# Side-chain swaps in a minibinder against a GAD-like domain

A phenylalanine on a strand of the target lay against both a helix and a strand of the starting 83-residue minibinder. The target was a GAD-like domain-containing protein from Roseobacteraceae, possibly a single domain of it. All structures and effects on binding were computed predictions, and none was measured.

Target sequence: MSGRSELPGAAEELAALIEARGPLEMRAPVTAAEITLHEGRVAPILLDLWEDHGVGDLADGGLRLCVPGELRSAVDKLFSGDPDFSLPEERRVDVHAFAHTAFGNLFLWSERHWLIYVDVVQGLVEAPFLHRPESRRQPDRVALDWGLAAEGPLLDMVDSGGQPMLERAQEAFDPLPRMVIYAPGAAASAEPIPDFEDLYAAHYPEWLEERAASKVWYLSDMATRRFNIREIGAAA

Starting binder: MDPKEVKVIADQIINRIKFHSKMLGEDIDDVFDDPEVKVELSEDGKQYILTLTNPKTGETEKIYIMNNGYIAEIFKYLEENLQ

Modelled complex:
């Protein structure tokens, strides 16, 4: 076990989480180069995950663990130039994807603001610790509880009738290869909520990169109940 | 506004607020448990306001959505097409 996390019992807790929510389906190893590149840039428990277990599917395919390199170009495009999510003087985005849902919503780690969630249909970027920095106490606790242990409606998507789609999609489609999602159709259509019949299997990195370029993304502050408080991207 | 589509959108928003509140260790007001939902544009036109009402007590909570982005486009579409 790599032991980078300072959280007591972290290795045992991580192994127990994987046993309870897995096994990691379609498990893939993570290169030492990828791990080294992200030292000091993500919660230490994520490095331990990559080294000791790799990546793969949890929650019966509802949560698909990945490494930042697999989505680098799309994430860079989404956050390019943003004062909270990039370091313009270093010409890099300091936010790193570590998981996505079967429908392409993102879990990311910000070097400065910790857990970030992106809703790709609604174009929302949610950053609870940006708005409540005093709540940042232990990064591995956050990554475990609110990233790797994520469950329920956050991992699913509902159709226009309010019906969950994950289990239905899994019955209707062949098993998804790594980096493939149930894409919810054209987000800019006149339809307000995706229908099940519009789902298709899409290769996620290219799908996300295209949307990062064509869609306007907004920051929201859930603590004040305010959505779309500013655009993501370079300040004017 | 089609109450069914409004409710689906509101439930997604509520789920996100609940997720954030739990993560931050904050209590969830019971108005977020299956509320009645009203959507209206603010007087200055700059934001949509969702008023959630607890049907048992009449107590309310408000959610503010700037008149931009995907959610605002949905509400505008629903207003224009529901006559």
């Amino acid at each position: 076990m790599s032991g980078r996390s300072e959280l007591p019992g972290a290795a045992e807790e991580l192994a127990a989480l994987i046993e309870a929510r897995g096994p990691l389906e379609m498990r893939a190893p993570v290169t030492a180069a990828e791990i080294t590149l992200h030292e000091g840039r993500v919660a230490p428990i994520l490095l331990d995950l990559w080294e000791d277990h790799g990546v793969g599917d949890l929650a019966d395919g509802g949560l698909r663990l990945c490494v930042p390199g697999e989505l680098r170009s799309a994430v860079d495009k989404l956050f390019s130039g943003d004062p909270d999510f990039s370091l313009p003087e270093e010409r890099r985005v300091d936010v790193h994807a570590f998981a996505h849902t079967a429908f392409g919503n993102l879990f990311l780690w910000s070097e400065r603001h910790w857990l970030i969630y992106v809703d790709v249909v609604q174009g929302l970027v949610e950053a609870p610790f940006l708005h409540r920095p005093e709540s940042r106490r232990q990064p591995d606790r956050v990554a475990l509880d609110w990233g790797l242990a994520a469950e329920g409606p956050l991992l699913d998507m509902v159709d226009s009738g309010g019906q969950p789609m994950l289990e239905r999609a899994q019955e209707a489609f062949d098993p998804l290869p790594r980096m493939v999602i149930y894409a919810p159709g054209a987000a800019a259509s006149a339809e307000p909520i995706p229908d099940f019949e519009d789902l298709y299997a899409a290769h996620y990195p290219e799908w996300l990169e295209e949307r990062a370029a064509s869609k306007v993304w907004y920051l929201s502050d859930m603590a004040t109940r305010r959505f779309n408080i500013r655009e993501i991207g370079a300040a004017a | 506004m089609d109450p069914k589509e409004v409710k689906v959108i509101a439930d997604q928003i509520i789920n996100r607020i609940k997720f954030h509140s739990k993560m931050l260790g904050e209590d969830i007001d019971d108005v977020f448990d299956d509320p009645e939902v009203k959507v209206e544009l603010s007087e200055d036109g700059k934001q949509y306001i969702l008023t959630l009402t607890n049907p048992k007590t009449g107590e309310t909570e408000k959610i503010y959505i700037m008149n931009n982005g995907y959610i605002a486009e949905i509400f505008k579409y629903l207003e224009e097409n529901l006559q």

Binder helix 1 ran across the site, strand 3 paired with the target strand bearing that phenylalanine, F227, and helix 2 lay near target Q122 and P192. Residues numbered above 100 belong to the target, and the rest to the binder. Each design was compared with the baseline, the best design up to that point.

## M66→G

Modelling M66→G suggested poorer binding. Glycine kept the backbone hydrogen bond from strand 3 to target F227 but lost the side-chain contact with N228. Reduced packing or a looser strand may have been responsible.

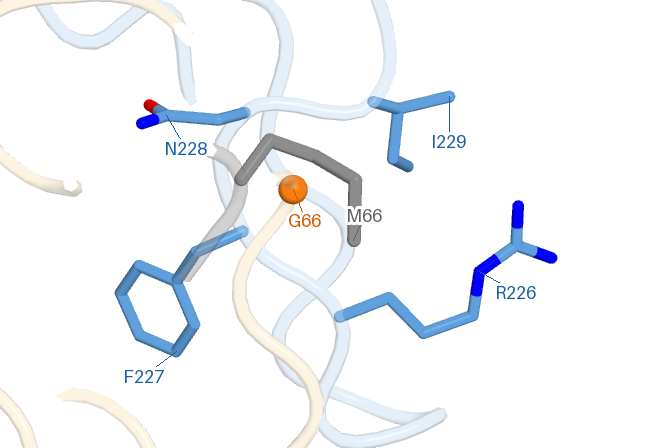
M66→G near target F227 and N228, with the old side chain gray, the new one orange and target residues blue. Here and below, any dashes link polar atoms that lie close in one sampled model; the discussion ignores those that don't recur across predictions.

## R16→S

The R16→S design was indistinguishable from the baseline in predicted binding and was not kept. In helix 1, arginine had formed salt bridges with target D119 and E126 and a hydrogen bond with Q122. Serine touched only M222, which implied that those bonds brought little net benefit.

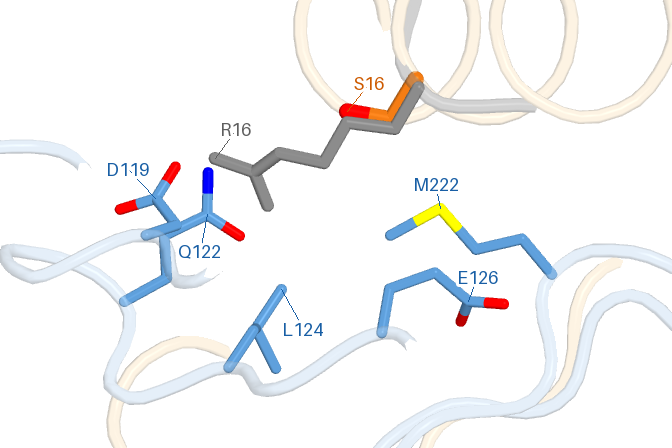
R16→S with target D119, Q122, E126 and M222.

## R16→V + I63→H

R16→V + I63→H greatly reduced predicted affinity, and no reliable bound arrangement emerged. Valine removed the salt bridges and is poorly suited to helices, while histidine put a polar ring where I63 of strand 3 had met target R225 and F227. Neither swap could be blamed individually.

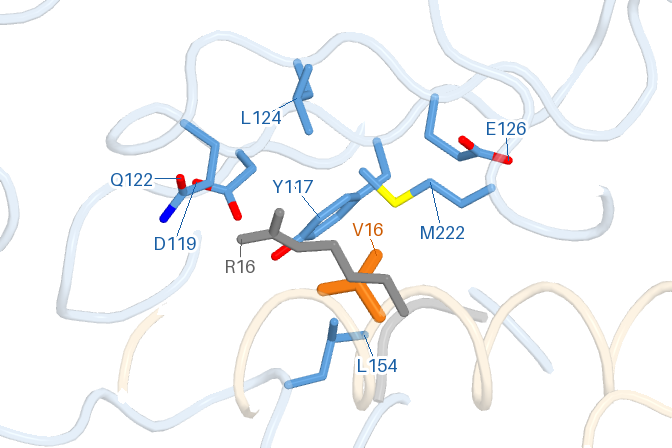
R16→V with target D119, Q122, E126 and M222.

## M23→F

With M23→F, predicted affinity slipped. Methionine in helix 1 had nestled among target L115, P128, F129 and W146. The ring reached V142 but lost L115 and P128, and neighboring L24 lost P128 and F129, suggesting that it was too bulky for this hydrophobic patch.

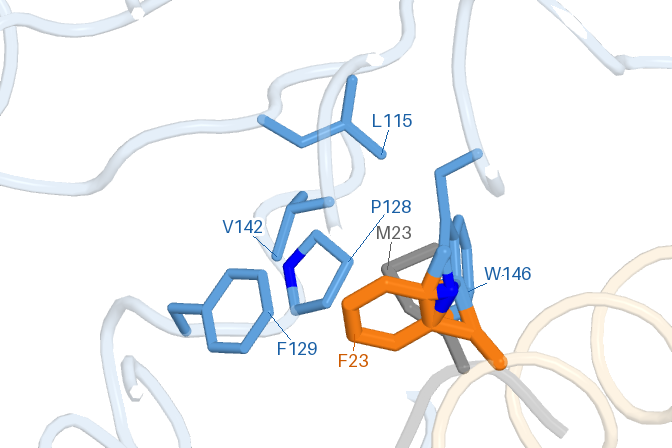
M23→F among target L115, P128, F129, V142 and W146.

## Y70→F

Modelling Y70→F pointed to weaker binding. The ring, in helix 2, still rested against target V121 and Q122, but its hydrogen bond to the P192 backbone became a simple contact. The missing hydroxyl was the likely cause.

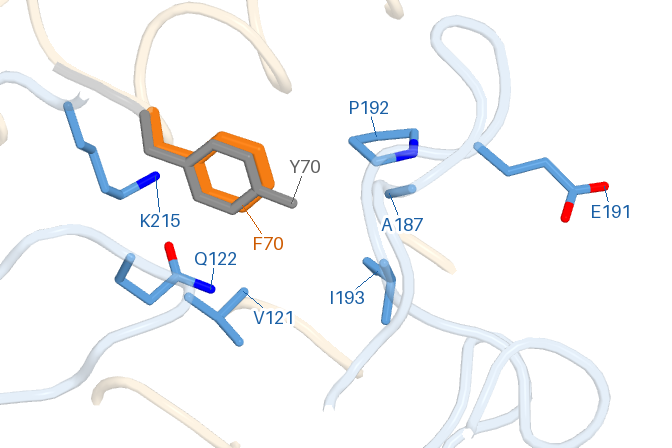
Y70→F beside target V121, Q122 and P192.

## R16→Q

Set against the baseline, R16→Q was superior in predicted binding and became the new baseline. Glutamine gave up both salt bridges but hydrogen-bonded to target D119 and Q122 and stayed against M222, while binder I17 gained F227. It may have fitted more easily than arginine while reaching polar partners that serine could not.

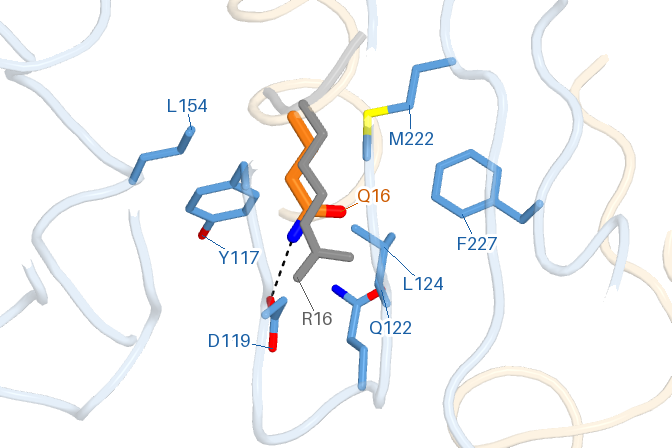
R16→Q with target D119, Q122 and M222.

## I71→P

I71→P sharply reduced predicted affinity. Isoleucine had leaned against target Q122, whereas proline only grazed N228, and adjacent Y70 lost V121. Proline lacks a backbone amide hydrogen and probably distorted helix 2.

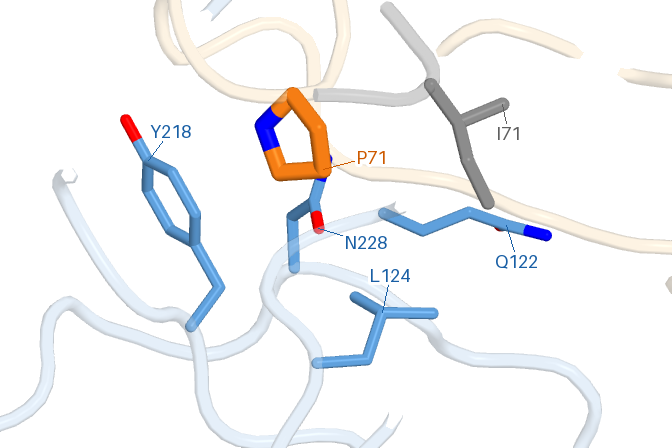
I71→P near target Q122 and N228, with the old binder laid onto the new pose.

## L24→V

With L24→V, predicted affinity was preserved, and the baseline stood. Valine in helix 1 kept target P128 and F129 and traded R132 for S135, to which its backbone hydrogen-bonded. The smaller hydrophobic side chain appeared sufficient.

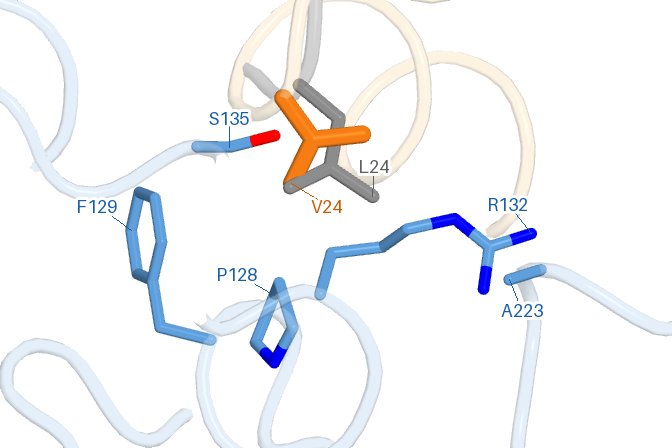
L24→V with target P128, F129, R132 and S135.

## Q16→R + H20→N

Modelling Q16→R + H20→N suggested poorer binding. Arginine restored the salt bridges to target D119 and E126 but not the hydrogen bond to Q122. One helical turn along, asparagine hydrogen-bonded to E126 but lost the histidine's contacts with Y117 and P128. Undoing the earlier glutamine gain could alone have explained the decline.

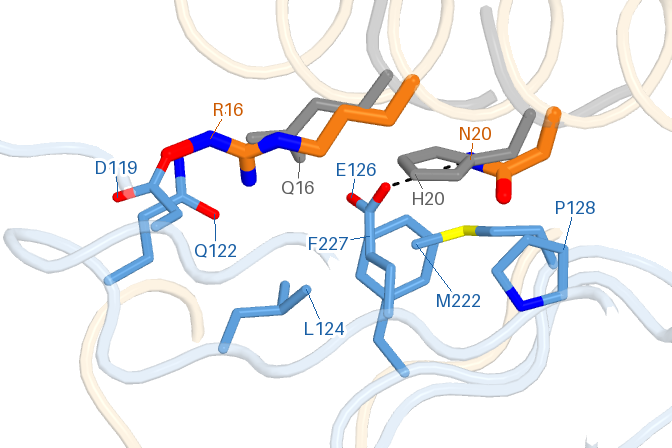
Q16→R + H20→N with target D119, Q122, E126, P128 and M222.

## E5→I + K22→E

E5→I + K22→E proved superior to the baseline in predicted binding, and both swaps were carried forward. Early in helix 1, isoleucine settled against target S160 and I193, which glutamate had only brushed. Position 22 kept its contact with W146 despite the charge reversal. Added hydrophobic contact was a plausible cause, but neither swap was tested alone.

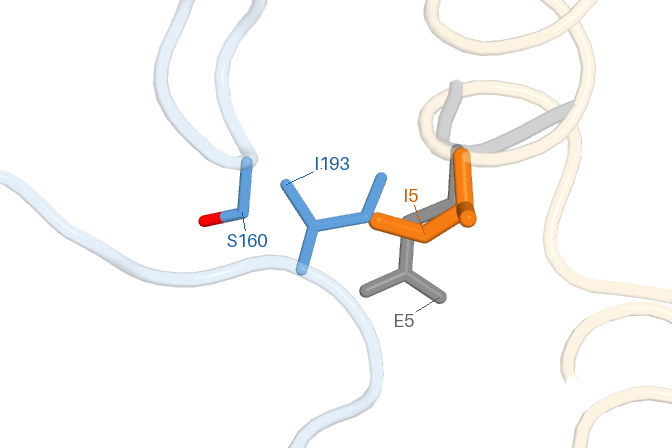
E5→I beside target S160 and I193.

## M23→I + M66→G

M23→I + M66→G was computed to be affinity-neutral and was not kept. Isoleucine held target P128, F129 and W146 but lost L115, and glycine again kept the F227 backbone bond while losing N228. The contacts did not explain why glycine was tolerated here after its earlier cost.

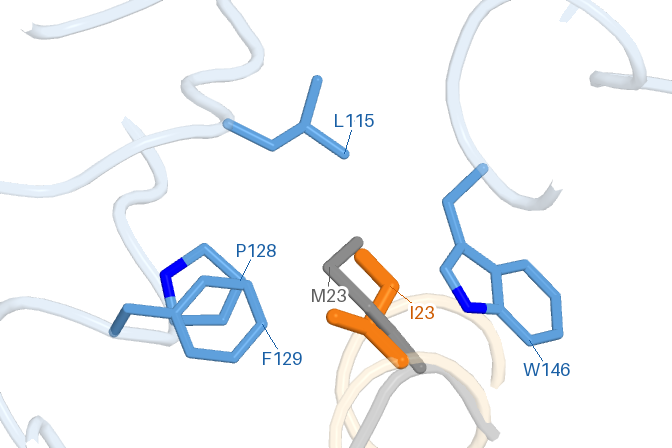
M23→I among target L115, P128, F129 and W146.

## I71→L

With I71→L, predicted affinity held steady, so isoleucine stayed. Leucine made the same contact with target Q122 and, unlike proline, is readily accommodated in a helix.

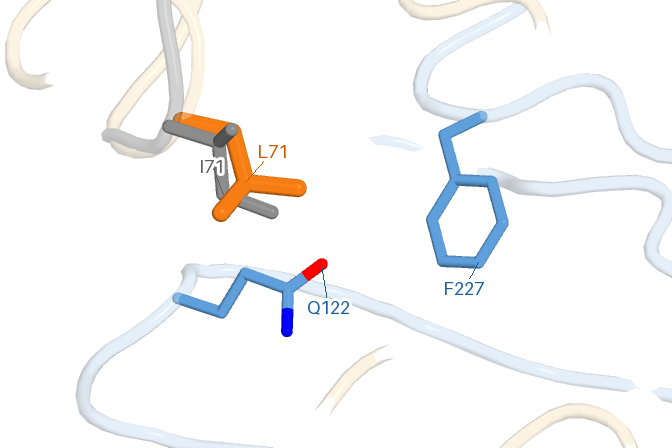
I71→L near target Q122 and F227.

## E61→D + Y70→E

Modelling E61→D + Y70→E indicated weaker binding. Aspartate in strand 3 retained the salt bridge to target R225. Glutamate at 70 gained one with K215 but lost V121. Removal of the ring seemed the likelier cause, although the swaps were not separated.

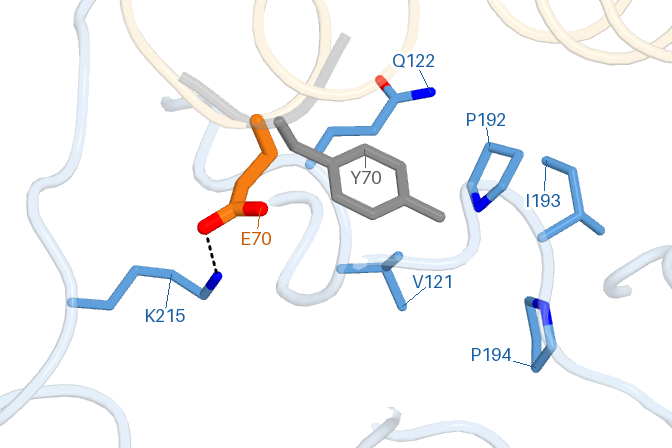
Y70→E with target V121, Q122 and K215.

## Q16→K

The Q16→K design matched the baseline in predicted binding, and glutamine was retained. Lysine replaced the hydrogen bonds to target D119 and Q122 with salt bridges to D119 and E126, and also touched L124. Positive charge was therefore acceptable, and arginine's disadvantage may have lain in its bulkier tip.

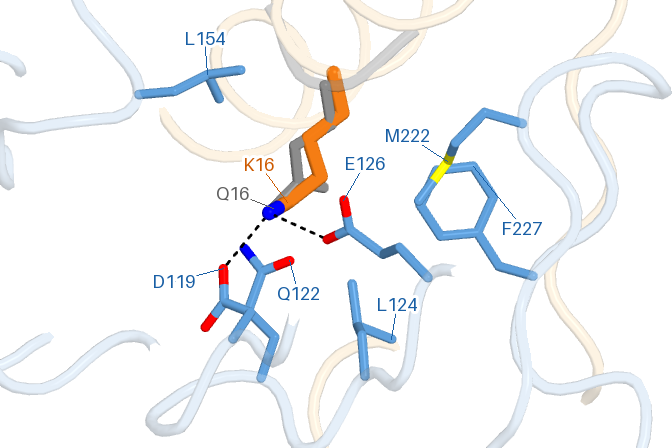
Q16→K with target D119, Q122, L124 and E126.

## F19→W + Y70→L

F19→W + Y70→L lowered predicted affinity. Tryptophan in helix 1 kept target W146 and L154, added F107, L115 and Y117, and hydrogen-bonded to the W146 backbone. Leucine at 70 lost V121. The extra contacts did not rescue the pair, and the effect of tryptophan alone remained unknown.

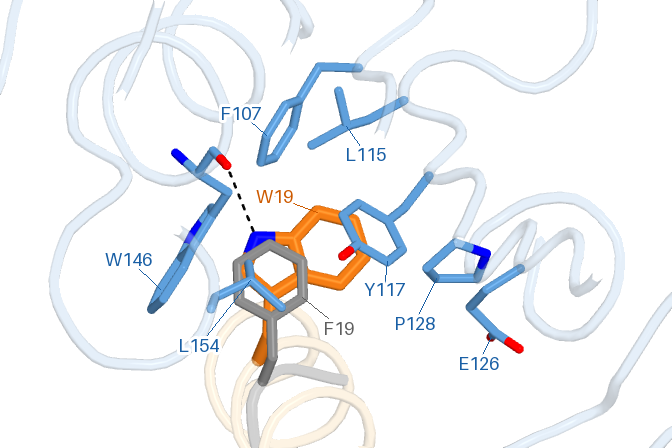
F19→W among target F107, L115, Y117, W146 and L154.

## M23→I + I71→L

With M23→I + I71→L, predicted affinity was unchanged, and neither swap was kept. Isoleucine again gave up only target L115, and leucine maintained Q122. Both sites appeared to accept aliphatic side chains of similar size.

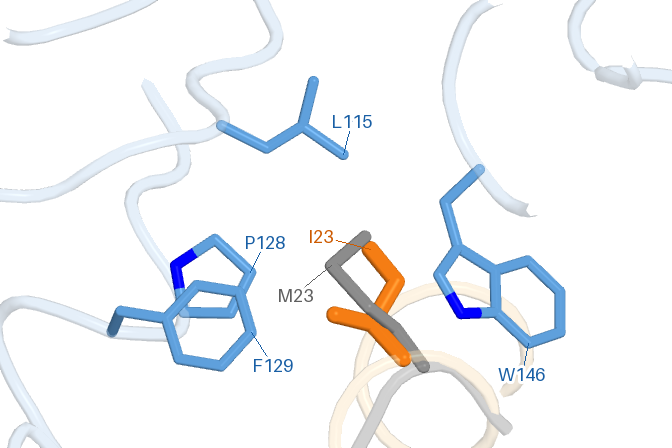
M23→I with target L115, P128, F129 and W146.

## H20→N + M23→I

Modelling H20→N + M23→I suggested unchanged binding, leaving the baseline in place. Asparagine stayed against target P128 and M222 but lost the histidine's hydrogen bonds to E126 and the A223 backbone, while isoleucine lost L115. Those interactions seemed dispensable in this combination.

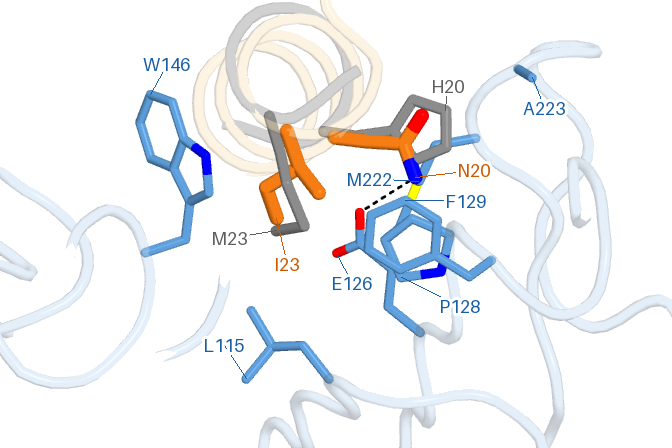
H20→N + M23→I with target L115, E126, P128, M222 and A223.

## H20→R

Against the baseline, H20→R was inferior in predicted binding. Arginine touched target P128, M222 and A223, lost both hydrogen bonds and brought its positive charge close to R132. Because asparagine had lost the same bonds without evident cost, repulsion or bulk was the better explanation.

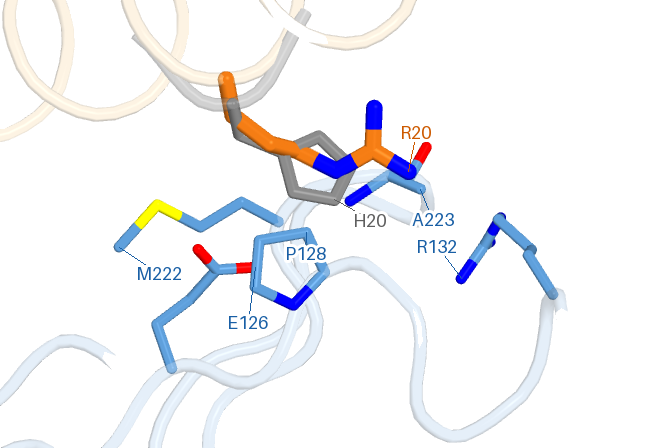
H20→R with target E126, P128, R132 and A223.

## Final design

The best design carried E5→I + R16→Q + K22→E. It was predicted to bind far better than the starting binder, with a confidently modelled interface.

Final sequence: MDPKIVKVIADQIINQIKFHSEMLGEDIDDVFDDPEVKVELSEDGKQYILTLTNPKTGETEKIYIMNNGYIAEIFKYLEENLQ

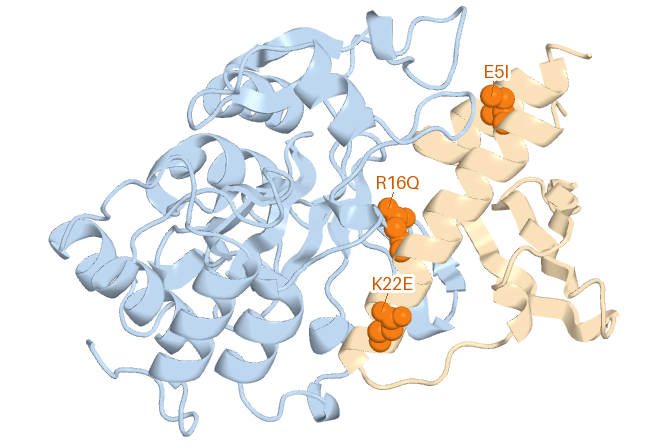
The final complex, with the target pale blue, the binder pale orange and side chains that differ from the start shown as orange spheres.

## What the predictions favored

The modelled interface rested on backbone pairing of binder Y64 and M66 with target R225 and F227, with I13, I17, I63 and I65 gathered around F227 and an acidic residue at 61 facing R225. Most of this core was not varied.

Along helix 1, the predictions favored glutamine or lysine at 16, facing target D119, and a compact polar residue such as histidine at 20. Aliphatic side chains suited 23 and 24 against P128 and F129, while F19 covered W146 and L154. Isoleucine at 5, against I193, and glutamate at 22 were favored as a pair.

In helix 2, isoleucine or leucine served at 71. Every design that replaced Y70 fared worse, although its hydrogen bond to P192 was absent from the final model and so may not explain the preference.

The predictions argued against proline at 71, phenylalanine at 23, arginine at 20 and the R16→V + I63→H pair, and less consistently against glycine at 66. Additional salt bridges or contacts were no guarantee of better predicted binding.